# Designing a nanobody against Seleniivibrio acylphosphatase

A lone tryptophan sits on a helix of our target, acylphosphatase from Seleniivibrio, among lysines, glutamates and leucine. What does such a surface ask of a nanobody?

Target sequence: MRLRARVSGRVQGVGYRASVHRRISRLNVVGYVRNMPDGSVELDVQGEKAEVEKALKEAWEGSPFSAVESVDTEELTEPSGYGSFVIER

Starting nanobody: EVQLVESGGGLVQPGGSLRLSCAASGFTLIFYELSWVRQAPGKGLEWIGRILLFDKLDYNPSLKSLVTISRDNSKNTLYLQMNSLRAEDTATYYCARSRGHRRPDLDAMDIWGQGTTVTVSS

Predicted structure:
């Protein structure tokens, strides 16, 4: 399955992408994490449902200095073109 | 197609209990924020509570002692348990999906059910 998530709160400039990238890269998923111009962070995660659920848990946990306020999700049907889980931009 | 369908409404005596169901189709319930909302006759919408990711619950403080929200992931179904019902709890009860927000926001709800009517009368 493929899930796109938009993470809002204090999530830029606090080590968020590095922390979630490290933890999500241990899972059997592909996709990305990136900063968005509006101050949010976008994740795109593809894998088996249980692995995607674990990745979403990591997105909520964030980094020690982050403060996640909300996570907006959208299920996508088309496969992503990623072969691993990366930081974009 | 994405749908929400409420059921379980009906007539109940004051002091009684009722369990409402909201069946979701076309999407995986556990990845979305879902709310219960009610509208009493002649009144506006009143947010009851929501279930967030990983079963986190957020209730309207004035209703928290009267209601319990739960879900069954194997049936893709959300529930509202109501206890100690009073005449003022007479309303149409809706479930709704939102795109997620820091606070409940009725204008951010993108999918609504048709509603199920609860009447509390002796």
């Amino acid at each position: 399955m493929r899930l796109r998530a938009r993470v809002s709160g204090r999530v830029q400039g606090v080590g968020y992408r590095a922390s979630v990238h490290r933890r999500i890269s241990r899972l059997n998923v592909v996709g990305y994490v990136r900063n968005m111009p509006d101050g949010s962070v976008e994740l795109d995660v593809q894998g088996e449902k249980a692995e995607v659920e674990k990745a979403l848990k990591e997105a909520w946990e964030g980094s020690p200095f982050s403060a996640v306020e909300s996570v907006d999700t959208e299920e996508l049907t088309e496969p992503s073109g990623y072969g691993s889980f990366v930081i974009e931009r | 197609e994405v749908q929400l369908v409420e059921s379980g409404g009906g007539l109940v005596q004051p002091g009684g209990s009722l369990r409402l169901s909201c069946a979701a189709s076309g999407f995986t319930l556990i990845f979305y924020e879902l709310s219960w909302v009610r509208q009493a006759p002649g009144k506006g919408l009143e947010w009851i509570g929501r279930i967030l990711l990983f079963d986190k619950l957020d209730y309207n403080p004035s209703l928290k002692s009267l209601v319990t929200i739960s879900r069954d992931n194997s049936k893709n179904t959300l529930y509202l348990q109501m206890n100690s019902l009073r005449a003022e709890d007479t309303a149409t009860y809706y479930c709704a999906r939102s795109r997620g927000h820091r606070r409940p926001d009725l204008d951010a709800m993108d999918i609504w059910g048709q509603g199920t009517t609860v009447t509390v009368s002796s």

Every structure and binding effect here is computed, and none is measured. Numbering is sequential along each chain, not by an antibody scheme. All substitutions are in the binder's loops, CDR1 to CDR3, and each design is built on and compared with the best design so far, initially the start.

1. What does F31H do in CDR1? The starting binder has no reliable placement on the target, so its contacts are unknown. Prediction: the effect is negative. The more polar ring leaves the placement unresolved, and F31 stays.

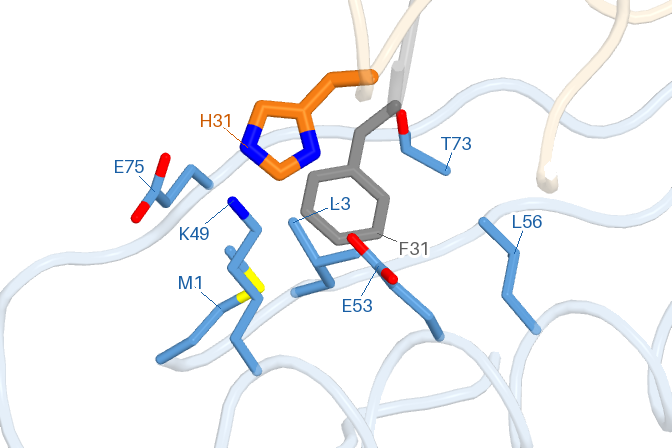
F31H near target M1, L3 and L56, with the old side chain gray, the new one orange and target residues blue. The close-ups each come from a single predicted structure, whose polar contacts are dashed; some don't hold up in repeat predictions, and the text doesn't count them.

2. How about F27Y+Y32T+F54Y, changing three aromatics across CDR1 and CDR2? Prediction: the combined effect is negative. The complex remains uncertain, so no contact explains why.

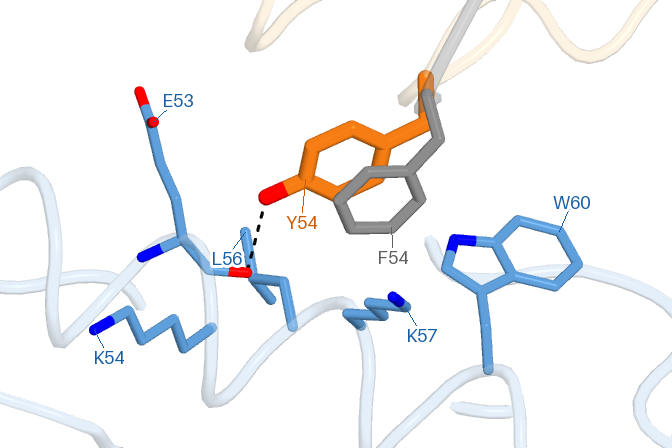
F54Y beside target E53, K57 and W60.

3. What if Y32R+R102F puts a charge into CDR1 and a ring into CDR3? Prediction: the exchange has a negative effect, with no dependable binding geometry to interpret.

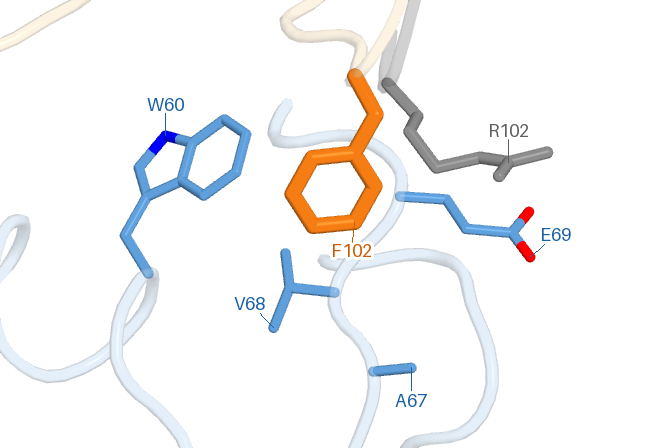
R102F near target W60 and E69, the old binder overlaid on the new pose.

4. What happens when R99N+R102Y removes two positive charges from CDR3? Prediction: a negative effect. The binder's position stays in doubt.

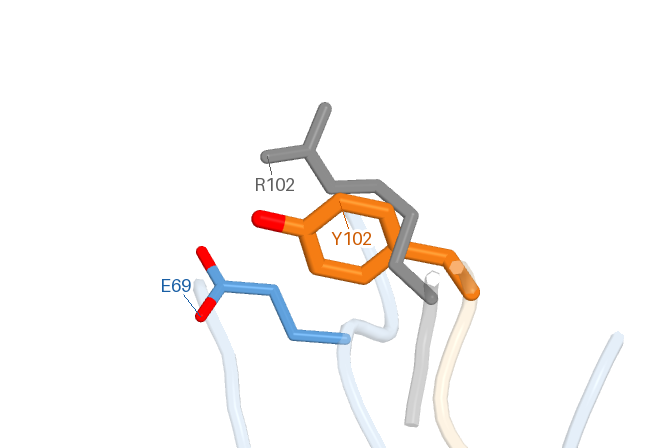
R102Y near target E69, the old binder overlaid on the new pose.

5. How does F31N+Y32F fare, making one CDR1 position polar and removing its neighbour's hydroxyl? Prediction: the effect is negative, and no clear interface emerges.

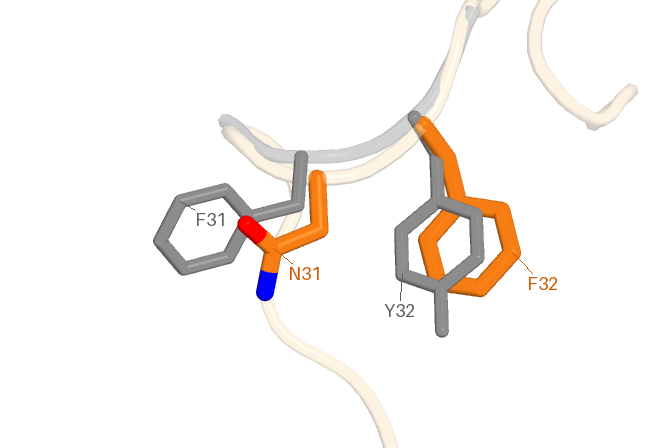
F31N+Y32F, the old binder overlaid on the new pose, with no target residue close enough to draw.

6. What follows from T28K+Y32H, bringing lysine and histidine into CDR1? Prediction: this pair has a negative effect, for reasons the unsettled structure cannot supply.

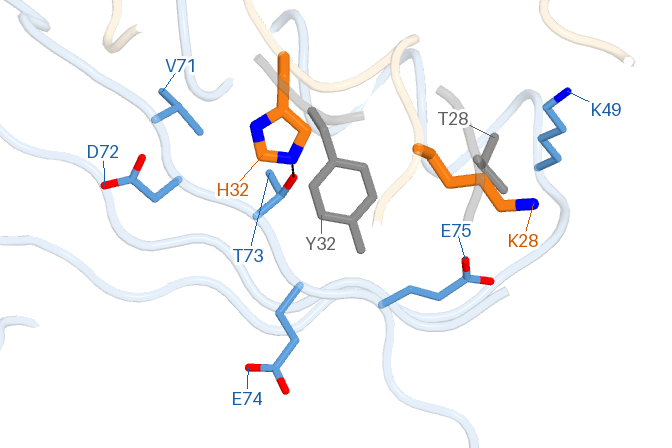
T28K+Y32H with target K49, T73 and E75.

7. And T28K+F54M, pairing that lysine with a flexible CDR2 side chain? Prediction: negative in effect. There are still no trustworthy contacts.

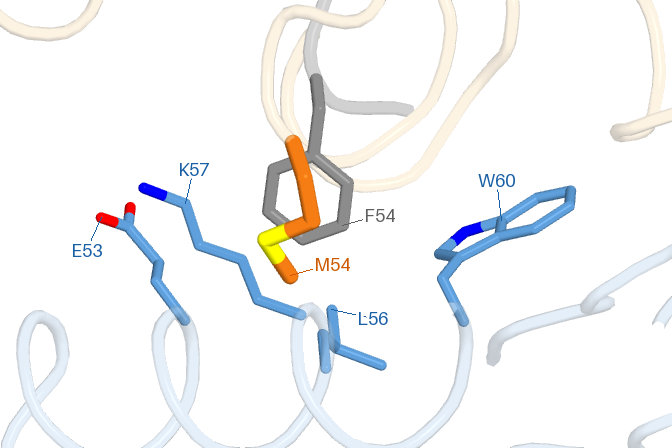
F54M beside target E53, K57 and W60.

8. What of F31K+Y32H+F54W, with a more polar CDR1 and a larger CDR2 ring? Prediction: the effect is negative. The placement remains ambiguous, and the start is still the best design so far.

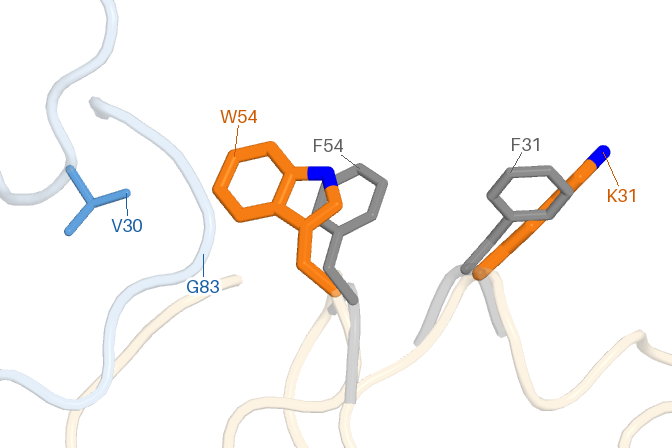
F31K+F54W near target V30 and G83, the old binder overlaid on the new pose.

9. What does L52I do, moving one side-chain branch in CDR2? The leucine's contacts are likewise unknown. Prediction: the effect is positive, and I52 is carried forward. The binder now has a defined position, yet I52 makes no consistent target contact. Branching nearer the backbone may help shape the loop, but the contacts do not explain the gain.

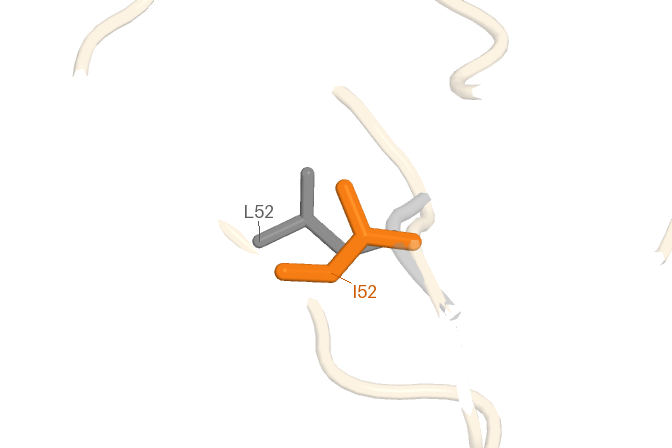
L52I, the old binder overlaid on the new pose, with no target residue close enough to draw.

10. What comes of F54D+G100L? In CDR2, F54 rests against target E53, K54 and K57; in CDR3, G100 forms a backbone-to-backbone hydrogen bond with target V71. Prediction: a large positive effect, and both substitutions are kept. L100 preserves that bond and adds side-chain contact with target L56, W60 and V71. D54 touches only target K57. Binder I30 and F31 leave target K49, while F31 gains target L56, T73 and E75. Leucine probably fills a hydrophobic space between helix and strand that glycine leaves empty, though its share cannot be separated from the aspartate's.

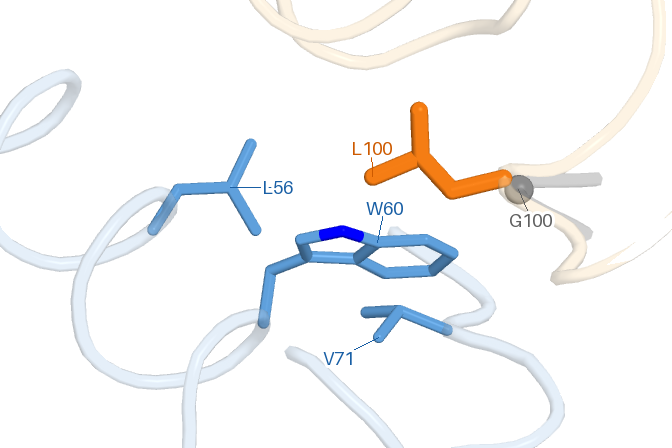
G100L with target L56, W60 and V71.

11. What if I30V+H101S shrinks two side chains? I30 in CDR1 contacts target E53, and H101 in CDR3 lies against target E69 and S70. Prediction: the effect is positive, making this the best design so far. V30 retains target E53, S101 only grazes target W60, E69 and S70, and binder F31 loses its packing against target T73. Smaller residues may let the loops settle with less strain, although the contacts show no obvious gain.

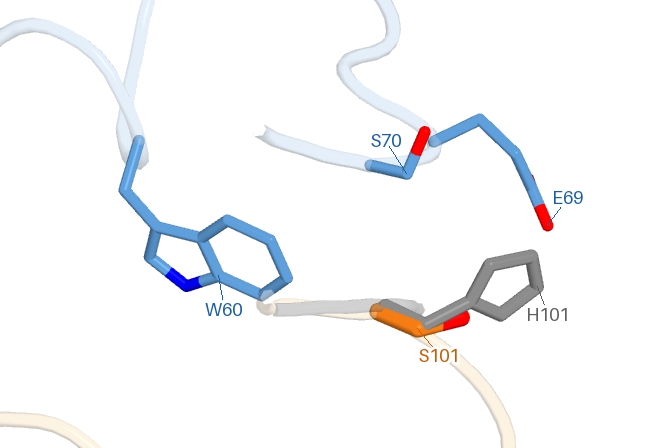
H101S with target W60, E69 and S70.

12. How does Y32L+R102G fare? Y32 only brushes target T73. R102 lies against target W60 and E69, hydrogen-bonds to the backbones of target W60 and V68, and pairs its backbone with that of E69. Prediction: the effect is strongly negative, and the pair is dropped. The binder no longer has a reliable placement. Glycine may loosen CDR3 where it meets the target strand, and losing the tyrosine may also matter.

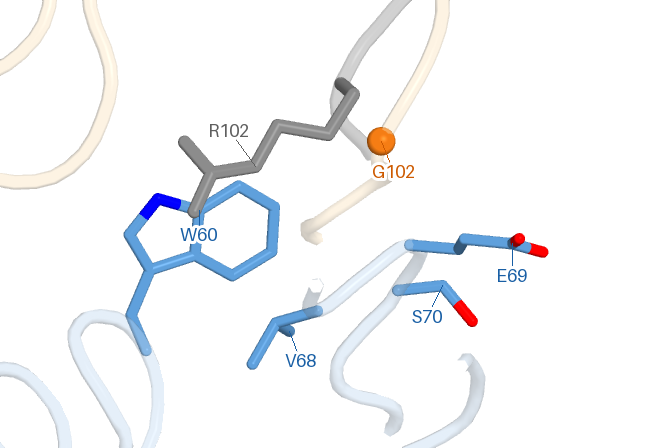
R102G with target W60, V68 and E69.

13. What about three new rings, V30H+R99H+S101Y? V30 touches target E53, R99 contacts target S70 and forms a salt bridge with target D72, and S101 skims the surface. Prediction: a large negative effect, so none is retained. The complex becomes uncertain again. Crowding is a plausible cause, as is the lost salt bridge, but no single substitution can be blamed.

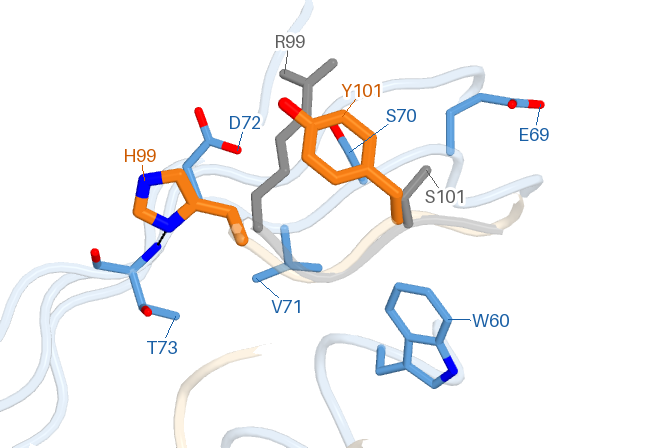
R99H+S101Y with target W60, S70 and D72.

14. What can L29I+D110R do, when neither L29 in CDR1 nor D110 in CDR3 consistently touches the target? Prediction: the effect is positive, and both carry forward. Neither new residue makes steady contact either. Elsewhere, binder T28 gains target K49 and binder Y32 hydrogen-bonds to target E75, while binder R99 loses its salt bridge. The benefit may be indirect, through loop shape or a charge better suited to the acidic target strand.

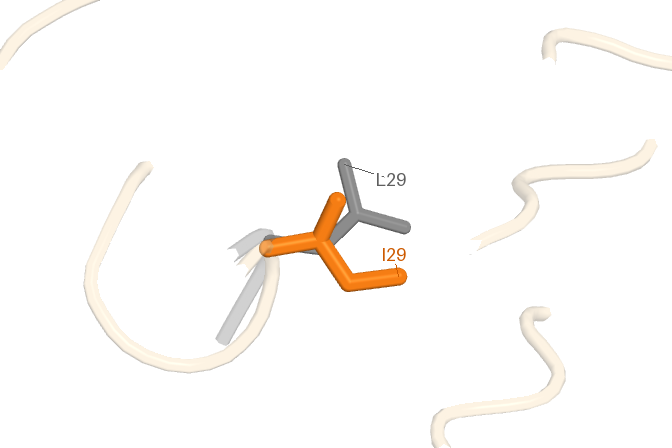
L29I, with no target residue close enough to draw.

15. What happens with K56V+R99K+R102A? K56 in CDR2 has no lasting contact, R99 rests on target S70 and D72, and R102 engages target W60, V68 and E69. Prediction: together they have a positive effect and are kept. V56 lightly touches target W60, and K99 retains both neighbours. A102 gives up arginine's side-chain hydrogen bonds but keeps its packing and backbone bond with target E69. This suggests that the backbone matters most here. Alanine restrains it more than the glycine of design 12, although the accompanying substitutions differ.

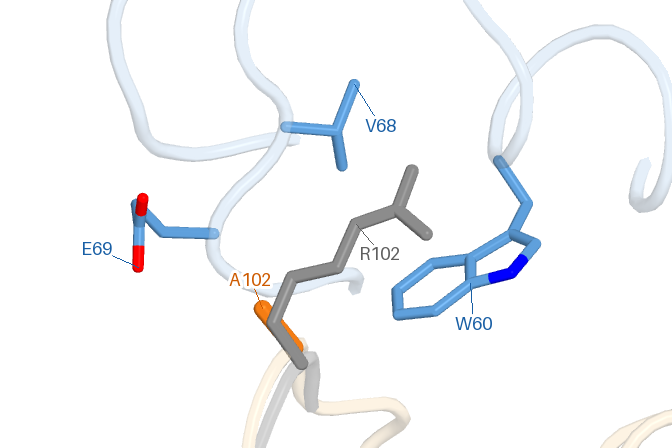
R102A with target W60, V68 and E69.

16. What does F27L+F31Y do in CDR1? F27 grazes target E75. F31 nestles among target M1, L3, V52, E53, L56 and E75, with its backbone hydrogen-bonded to target T73. Prediction: the effect is negative, so both phenylalanines stay. L27 still grazes E75, and Y31 keeps those contacts while adding a hydrogen bond to the backbone of target K49. Binder Y32 gains packing against target E75, and binder R110 a salt bridge with target D72. These gains do not explain the loss; perhaps burying a hydroxyl is costly, or L27 supports the loop less well.

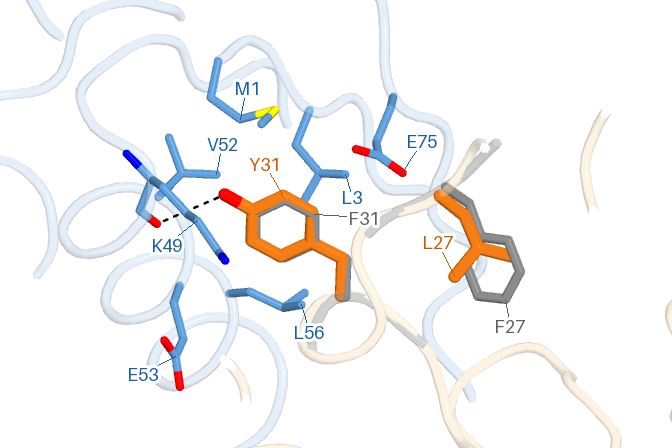
F27L+F31Y with target L3, K49, L56 and E75.

17. How about F31L+D55Y? F31 occupies that same pocket, while D55 in CDR2 forms a salt bridge with target K57. Prediction: this pair has a negative effect and is set aside. L31 keeps the backbone bond but no longer reaches target V52 or E53. Y55 trades the salt bridge for a hydrogen bond to target W60, and binder Y32 loses its bond to target E75. An underfilled pocket and the missing charge pair may both contribute.

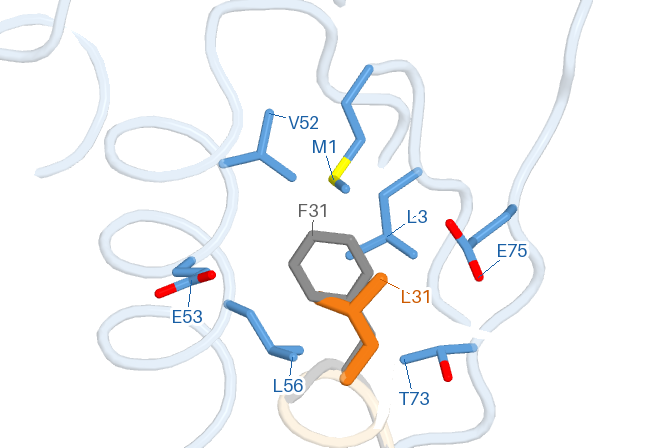
F31L with target M1, L3, V52 and L56.

The best overall is design 15, carrying L29I+I30V+L52I+F54D+K56V+R99K+G100L+H101S+R102A+D110R. It is predicted to be far better than the start, with a confidently modelled interface.

Final sequence: EVQLVESGGGLVQPGGSLRLSCAASGFTIVFYELSWVRQAPGKGLEWIGRIILDDVLDYNPSLKSLVTISRDNSKNTLYLQMNSLRAEDTATYYCARSKLSARPDLDAMRIWGQGTTVTVSS

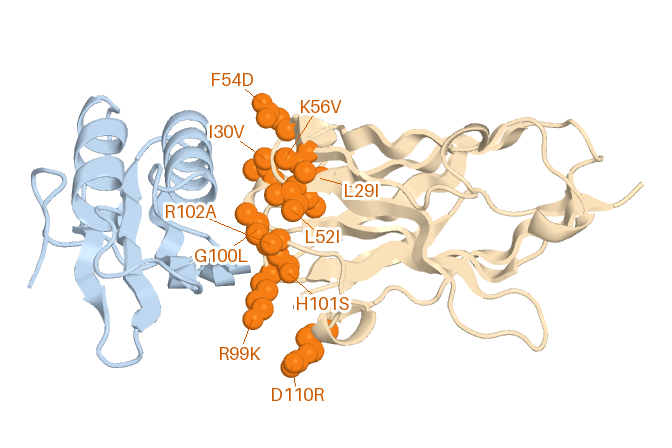
The final complex, with the target pale blue, the binder pale orange and side chains that differ from the start as orange spheres.

So what does this target want? The predictions favor hydrophobic side chains between its helix and strand: phenylalanine at binder position 31, against target M1, L3, V52 and L56, and leucine at 100, against target L56, W60 and V71. Binder I52 and L53 also cover that tryptophan in the final model.

Around this core, they favor backbone pairing from binder L100 and A102 to target V71 and E69, hydrogen bonds from binder T28 and Y32 to target E75, an acidic binder D55 opposite target K57, and a long basic residue at 99 beside target D72. Small side chains suit binder positions 30, 101 and 102. Binder D54 sits near the like charge of target E53, so it may not be ideal.

The predictions discourage replacing binder F31 or Y32, putting rings at 30, 55, 99 or 101, and using glycine at 102. Most of these lessons come from combined substitutions, so they are firmer for the combinations than for any one position.